Shaping a nanobody around a glutamate on a helix

A glutamate stands out from a helix of the target, and backbone groups of the nanobody's second binding loop, CDR2, gather around it. The target is an alpha-D-phosphohexomutase C-terminal domain-containing protein from a Candidatus Aminicenantes bacterium. All structures and outcomes here come from computer prediction, and none has been tested at the bench.

Target sequence: MVAVAFVLDLLSCRQERLSDVVQRFPPLVFKKIKVPILPEKMYRLMSRLEKELAAKNPDVTDGLTITQPKLWFNIRPSSTEFILRIFIEGEEEQAVEQVSRELEELISQ

Starting nanobody: QVQLVESGGGLVQAGGSLRLSCAASGFTLLPIKMAWYRQAPGKEREWVAAITVILGVTKYADSVKGRFTISRDNAKNTVYLQMNSLKPEDTAVYYCYVKNTREYWGQGTQVTVSA

Here is the predicted structure of the unmutated complex.
């Protein structure tokens, strides 16, 4: 609700159509990955990843979330499904794919 | 064509320091990981340190933690290994390793640590 009102205020102040504003925000690229992990290793892996990624100031509210200027990702355990869920979203497909490959490399260690 | 050029090896007294460099070129796909391995005479090649290219996550073998530092030049595909507090057991040929969809190895640089 607040976001919609802010966008409408922007369009009104700038004499712009919503279609013009949407074209300024190109579509994001995203990728979802499920990595199988045994429950006894899941806790230790999340702890290891948090330490390894500490310099990137992870948000630990819901797993591990890292936000960079043009890309963010989240790593979240699912103990009922015995997987790690990874979500990556960014402006460029090549960067999303590269981060995906690097995360899988870190996890497989 | 892919090239890995190692440099910085040599002879140093125990307690000394060396910095190894590996310049990587000719990749069409960006590397995901760069690393250093070493092989002492009569032993199997062993992993020493690794760094992920975009995320910059570093990892070290237990035998070198606190003494060695791996780093990468963001502007170049060049990886470094700063080796401090060197011991005679660090004597080995050090190999640069780069991974994308394939694995690539350098020719190695000799490090010799005298007592």
């Amino acid at each position: 609700m607040v976001a919609v009102a802010f966008v409408l205020d922007l369009l009104s102040c700038r004499q712009e159509r919503l279609s013009d504003v949407v074209q300024r925000f190109p579509p994001l690229v995203f990728k979802k990955i499920k990595v199988p992990i045994l429950p006894e290793k899941m806790y230790r892996l999340m702890s290891r990843l948090e330490k390894e990624l500490a310099a990137k100031n992870p948000d630990v509210t819901d797993g591990l979330t890292i936000t960079q200027p043009k890309l963010w990702f989240n790593i979240r355990p699912s103990s009922t499904e015995f997987i790690l869920r990874i979500f990556i979203e960014g402006e460029e497909e090549q960067a999303v794919e590269q981060v995906s490959r690097e995360l899988e490399e870190l996890i497989s260690q | 064509q892919v090239q890995l050029v190692e440099s910085g090896g040599g002879l140093v007294q125990a307690g000394g320091s060396l910095r190894l460099s590996c310049a990587a070129s000719g990749f069409t796909l960006l590397p995901i990981k760069m690393a250093w391995y070493r092989q002492a005479p009569g032993k199997e090649r062993e992993w020493v340190a690794a760094i992920t290219v975009i995320l910059g996550v570093t990892k070290y073998a237990d035998s070198v933690k606190g003494r060695f530092t791996i780093s990468r030049d963001n502007a170049k595909n060049t990886v470094y290994l700063q080796m401090n507090s060197l011991k005679p057991e660090d004597t080995a040929v050090y190999y640069c390793y780069v991974k994308n969809t394939r694995e690539y190895w350098g020719q190695g640089t000799q490090v010799t640590v005298s007592a």

Residues are numbered sequentially along each chain, without an antibody numbering scheme. The glutamate is target E102, and it forms hydrogen bonds with the backbone of binder V53, I54 and L55. CDR1 lies along the same helix, while binder K59 reaches target E52 on another. Each design is made from the best so far, called the incumbent, and compared with it. Edited positions always belong to the binder.

The first design changes P to S at position 31 and I to R at position 32, both in CDR1. Computed binding drops sharply. In the incumbent, the backbone of P31 hydrogen bonds to target Q98, and I32 rests against target R101, E102 and E105. The variant has no reliable pose, so its contacts cannot be read. Losing proline's rigidity or placing a positive charge near target R101 could each be responsible.

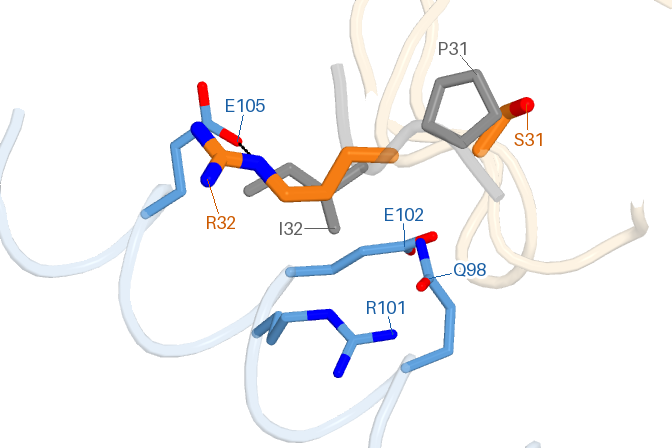
I to R at position 32 and P to S at position 31, near target Q98, R101, E102 and E105, with old side chains gray, new ones orange and target residues blue. Each close-up shows one of several predicted models, with close polar atoms joined by dashes; the text follows the consensus of the predictions, so the two can differ.

Changing I to L at position 32 alone gives a design predicted to bind more weakly. Leucine still meets target R101 and E102 but lets go of E105, and a new hydrogen bond from binder T52 to target E102 does not make up the difference. The two side chains are isomers, so shape probably matters here as well as hydrophobicity.

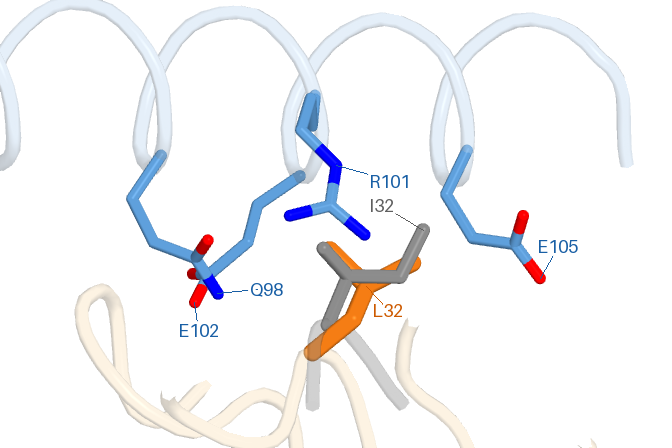
I to L at position 32, beside target Q98, R101, E102 and E105.

With L to F at position 30 and K to P at position 59, computed binding goes down. Either residue at position 30 only grazes target Q98. K59 has a salt bridge to target E52 and a hydrogen bond to Q109, though it also lies near the like-charged R48. Proline trades these for packing against target E52, L106 and Q109, while binder I32 and L55 stop packing against target E102. The lost polar bonds may matter, but the two edits cannot be separated.

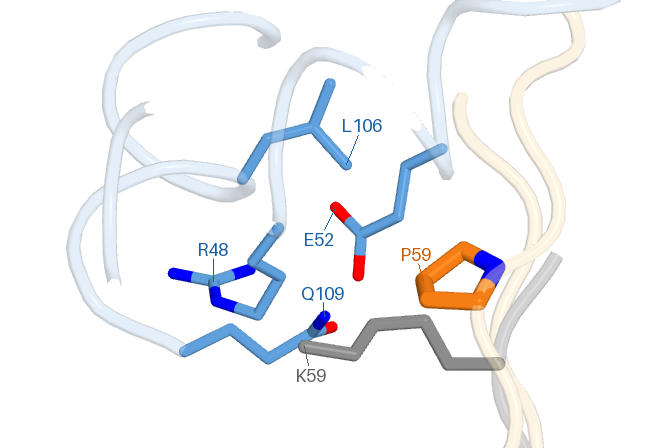
K to P at position 59, with target R48, E52, L106 and Q109.

The next design combines L to P at position 55 with K to A at position 59. It is predicted to bind far more weakly, and no dependable pose emerges. In the incumbent, L55 nestles among target F73, V99 and L103, and its backbone bonds to K56 and E102. Proline has no amide hydrogen to donate, and alanine cannot form the salt bridge to target E52, so either edit could be costly.

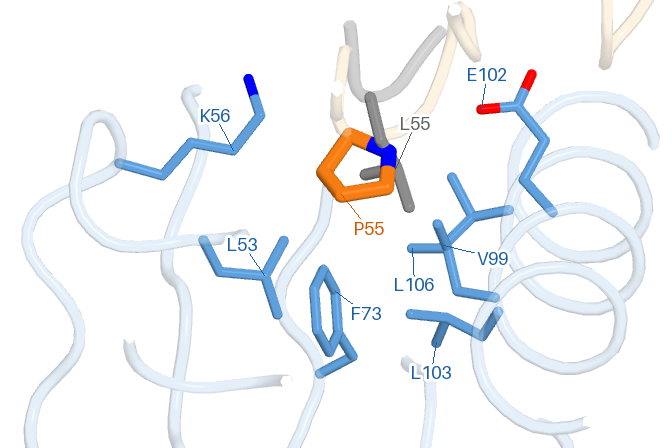
L to P at position 55, laid onto the incumbent's pose, among target L53, K56, F73, V99, E102, L103 and L106.

Replacing K with M at position 33 leaves computed binding essentially unchanged. The lysine forms a salt bridge with target E105, whereas methionine merely brushes E105 and Q109. This bridge seems dispensable, perhaps because exposed charges are already well served by water. The starting design remains the incumbent.

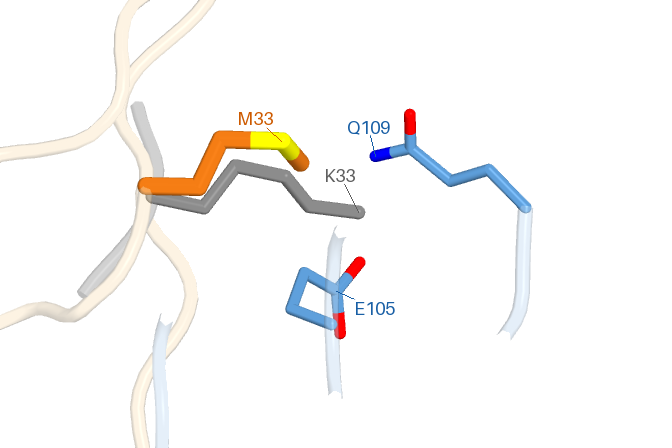
K to M at position 33, near target E105 and Q109.

An edit of I to V at position 54, in CDR2, makes computed binding go up, and this design becomes the incumbent. Both residues lie against target Q98 and E102 and keep the backbone hydrogen bond to E102, so the contacts do not explain the gain. Valine, one carbon smaller, may simply fit more easily.

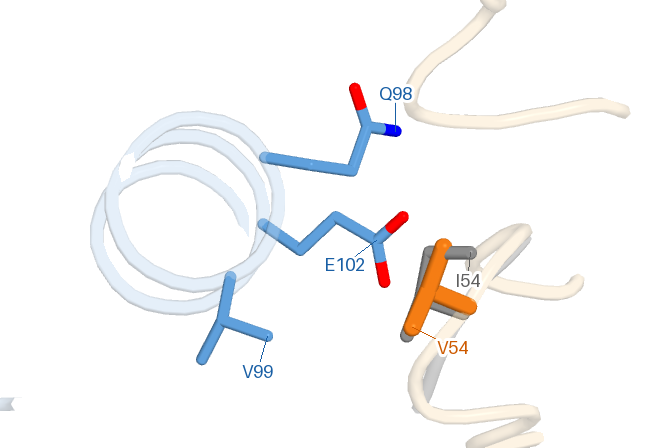
I to V at position 54, beside target Q98, V99 and E102.

Changing I to Y at position 32 yields a design predicted to bind more tightly, and the edit is kept. Tyrosine retains target R101, E102 and E105 and adds Q98. Elsewhere, binder L30 gains packing and a backbone hydrogen bond with target Q94, and V54 reaches target V99, although some contacts go, including the bond from L55 to target K56. A broad ring plausibly covers the long side chains of this helix better than isoleucine or leucine does.

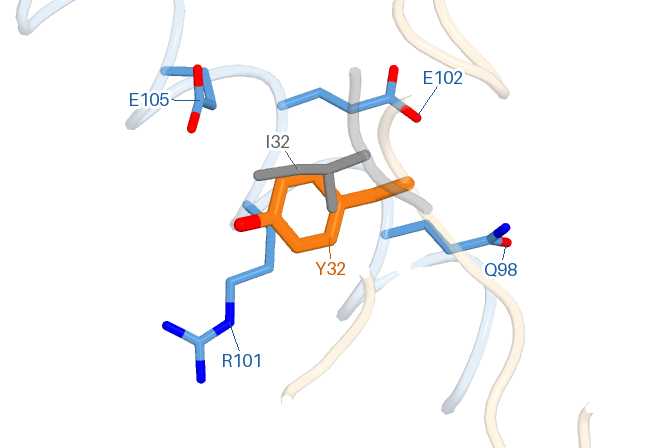
I to Y at position 32, against target Q98, R101, E102 and E105.

Next come T to H at position 28 and T to Y at position 52. Computed binding rises, and both edits enter the incumbent. Position 28 keeps its backbone hydrogen bond to target Q94. Where T52 touches only target E102, Y52 also lies against E105 and L106 and hydrogen bonds to E105 and Q109. Binder Y32 gains a hydrogen bond to target E105 too. The contacts point toward the new tyrosine, though this pair cannot establish which edit deserves the credit.

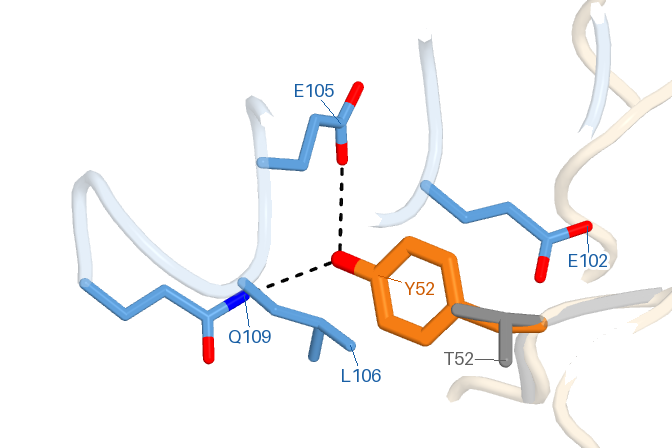
T to Y at position 52, with target E102, E105, L106 and Q109.

With V to T at position 54, the design is predicted to bind more weakly. Threonine has nearly valine's shape, but a hydroxyl replaces one methyl. It adds a hydrogen bond to target E102 and keeps V99, yet no longer packs against Q98 or E102, and binder L30 loses its backbone bond to target Q94. Nonpolar packing appears to be worth more here than another polar bond.

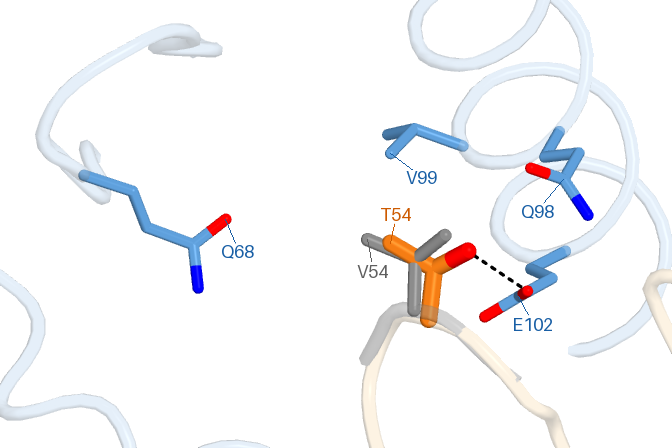
V to T at position 54, near target Q68, Q98, V99 and E102.

Switching K to E at position 33 sends computed binding down. The salt bridge with target E105 gives way to neighboring negative charges, and binder Y32 and Y52 both lose their hydrogen bonds to E105. Since neutral methionine is tolerated in the earlier design, repulsion and the disturbance it causes are a likelier explanation than the missing bridge.

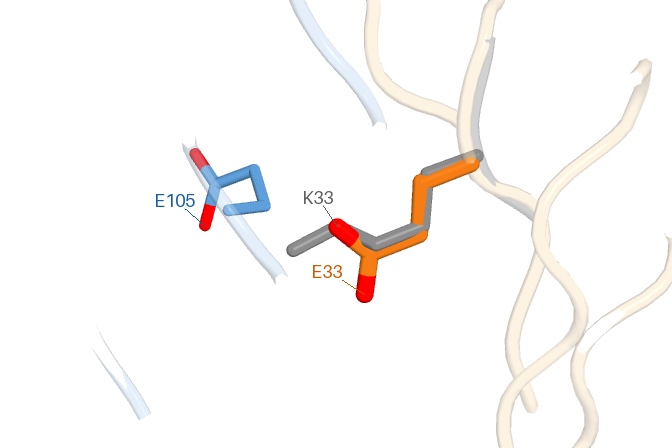
K to E at position 33, facing target E105.

A design with L to I at position 30 and V to F at position 54 is predicted to bind more weakly. I30 still touches target Q94 but gives up the backbone bond to it and the contact with Q98. F54 reaches target L71 and keeps its backbone bond to E102, while no longer packing against that residue. Binder Y32 also leaves target Q98. The larger ring may nudge CDR1 aside, but the edit at position 30 could equally be the cause.

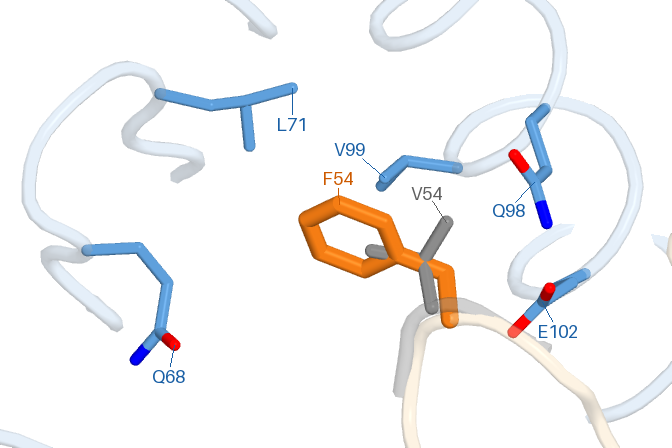
V to F at position 54, among target Q68, L71, Q98, V99 and E102.

Computed binding falls when Y is changed to N at position 52. Asparagine touches only target E102, giving up tyrosine's contacts with E105, L106 and Q109, and binder Y32 also loses its hold on target E105. This single edit shows that the tyrosine matters in the incumbent, probably because its ring supplies both a packing surface and the reach to place a hydroxyl.

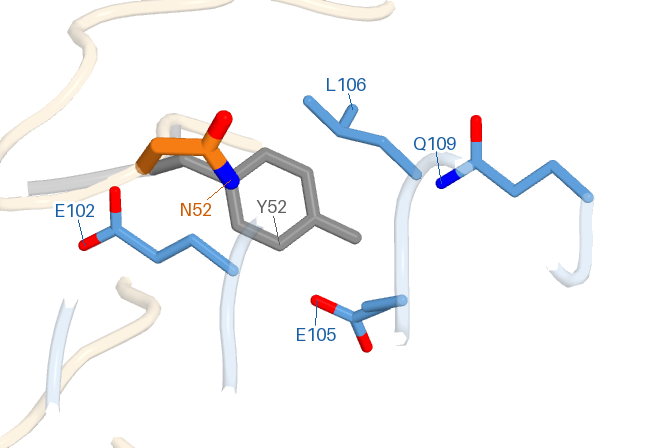
Y to N at position 52, with target E102, E105, L106 and Q109.

In CDR3, changing T to R at position 101 makes no real difference to computed binding. The threonine scarcely meets target R101. The new arginine forms a salt bridge with target E97 but also sits near the positive charge of target R101, so attraction and repulsion may cancel. The edit is not kept.

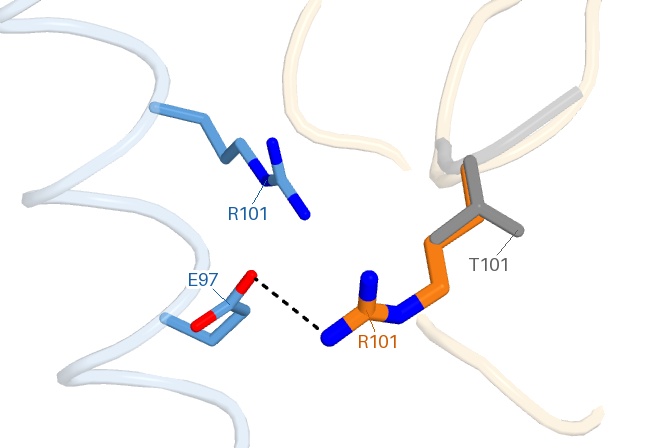
T to R at binder position 101, near target E97 and R101.

With T to S at position 101, computed binding again holds level, and the incumbent stays. Serine makes no lasting contact with the target. Together with the arginine result, this suggests a position at the rim that contributes little.

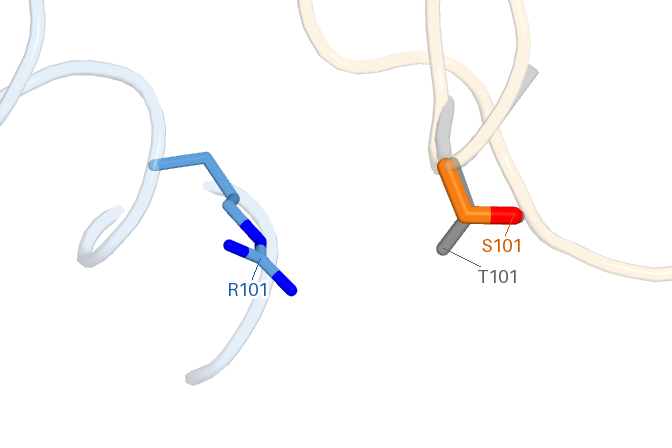
T to S at binder position 101, near target R101.

An edit of L to F at position 30, now made alone, gives a design predicted to bind far more weakly. The incumbent's L30 lies against target Q94 and Q98, with a backbone hydrogen bond to Q94, whereas the variant has no trustworthy pose. The ring may be too bulky for this spot or may distort CDR1. Either would also fit the earlier decline in the design containing F30.

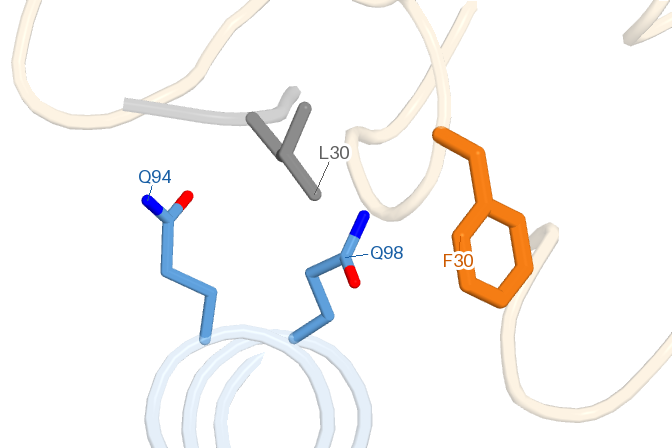
L to F at position 30, laid onto the incumbent's pose, beside target Q94 and Q98.

Pairing V to R at position 57 with K to L at position 59 drives computed binding steeply down. R57 keeps valine's contact with target L106 and takes over the salt bridge to E52, while L59 only skims Q109. Binder Y52 loses its contact with target L106 and its hydrogen bond to Q109, and L55 leaves target L53, though it regains the bond to K56. Moving the charge seems not to preserve the surrounding network, although neither edit is tested alone.

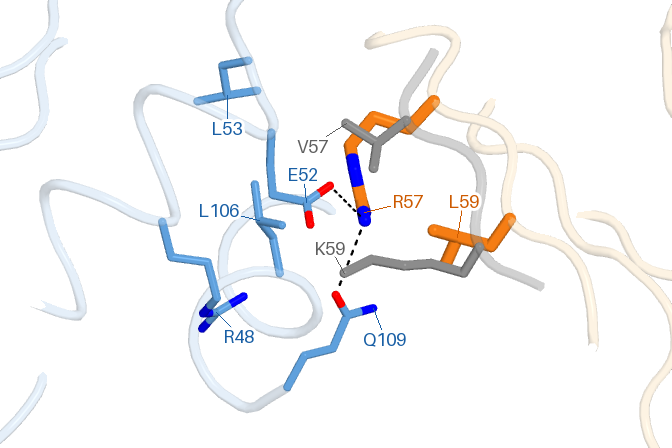
V to R at position 57 and K to L at position 59, with target R48, E52, L53, L106 and Q109.

The best design overall carries T to H at position 28, I to Y at position 32, T to Y at position 52 and I to V at position 54. It is predicted to bind far more tightly than the starting nanobody, with a confidently modelled interface.

Final nanobody: QVQLVESGGGLVQAGGSLRLSCAASGFHLLPYKMAWYRQAPGKEREWVAAIYVVLGVTKYADSVKGRFTISRDNAKNTVYLQMNSLKPEDTAVYYCYVKNTREYWGQGTQVTVSA

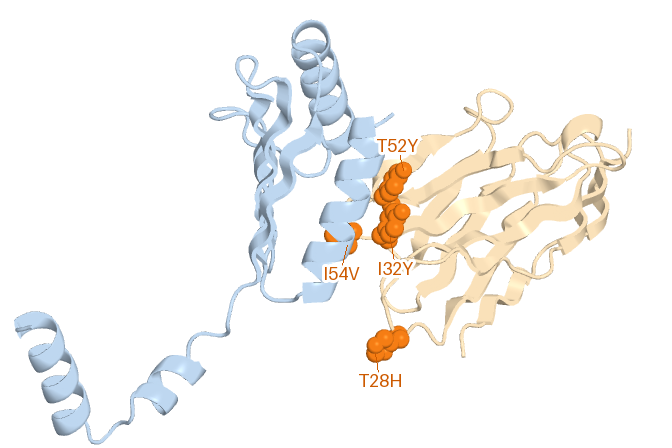
The whole final complex, with the target pale blue, the binder pale orange and the side chains that differ from the start shown as orange spheres.

The predictions favor a binder that cups target E102 with the backbone of positions 53 to 55, with a small nonpolar valine at 54 and a leucine at 55 against target L53, F73 and L103. They favor tyrosines at 32 and 52, which cover the helix and both hydrogen bond to target E105, and leucine at 30 beside target Q94 and Q98. Position 33 accepts lysine or methionine, and binder position 101 tolerates the changes tried. P31, L55, V57 and K59 are prudent to keep, although each is altered only alongside another edit. The predictions argue against a negative charge at 33, phenylalanine at 30, leucine at 32, a short side chain at 52 and a polar one at 54.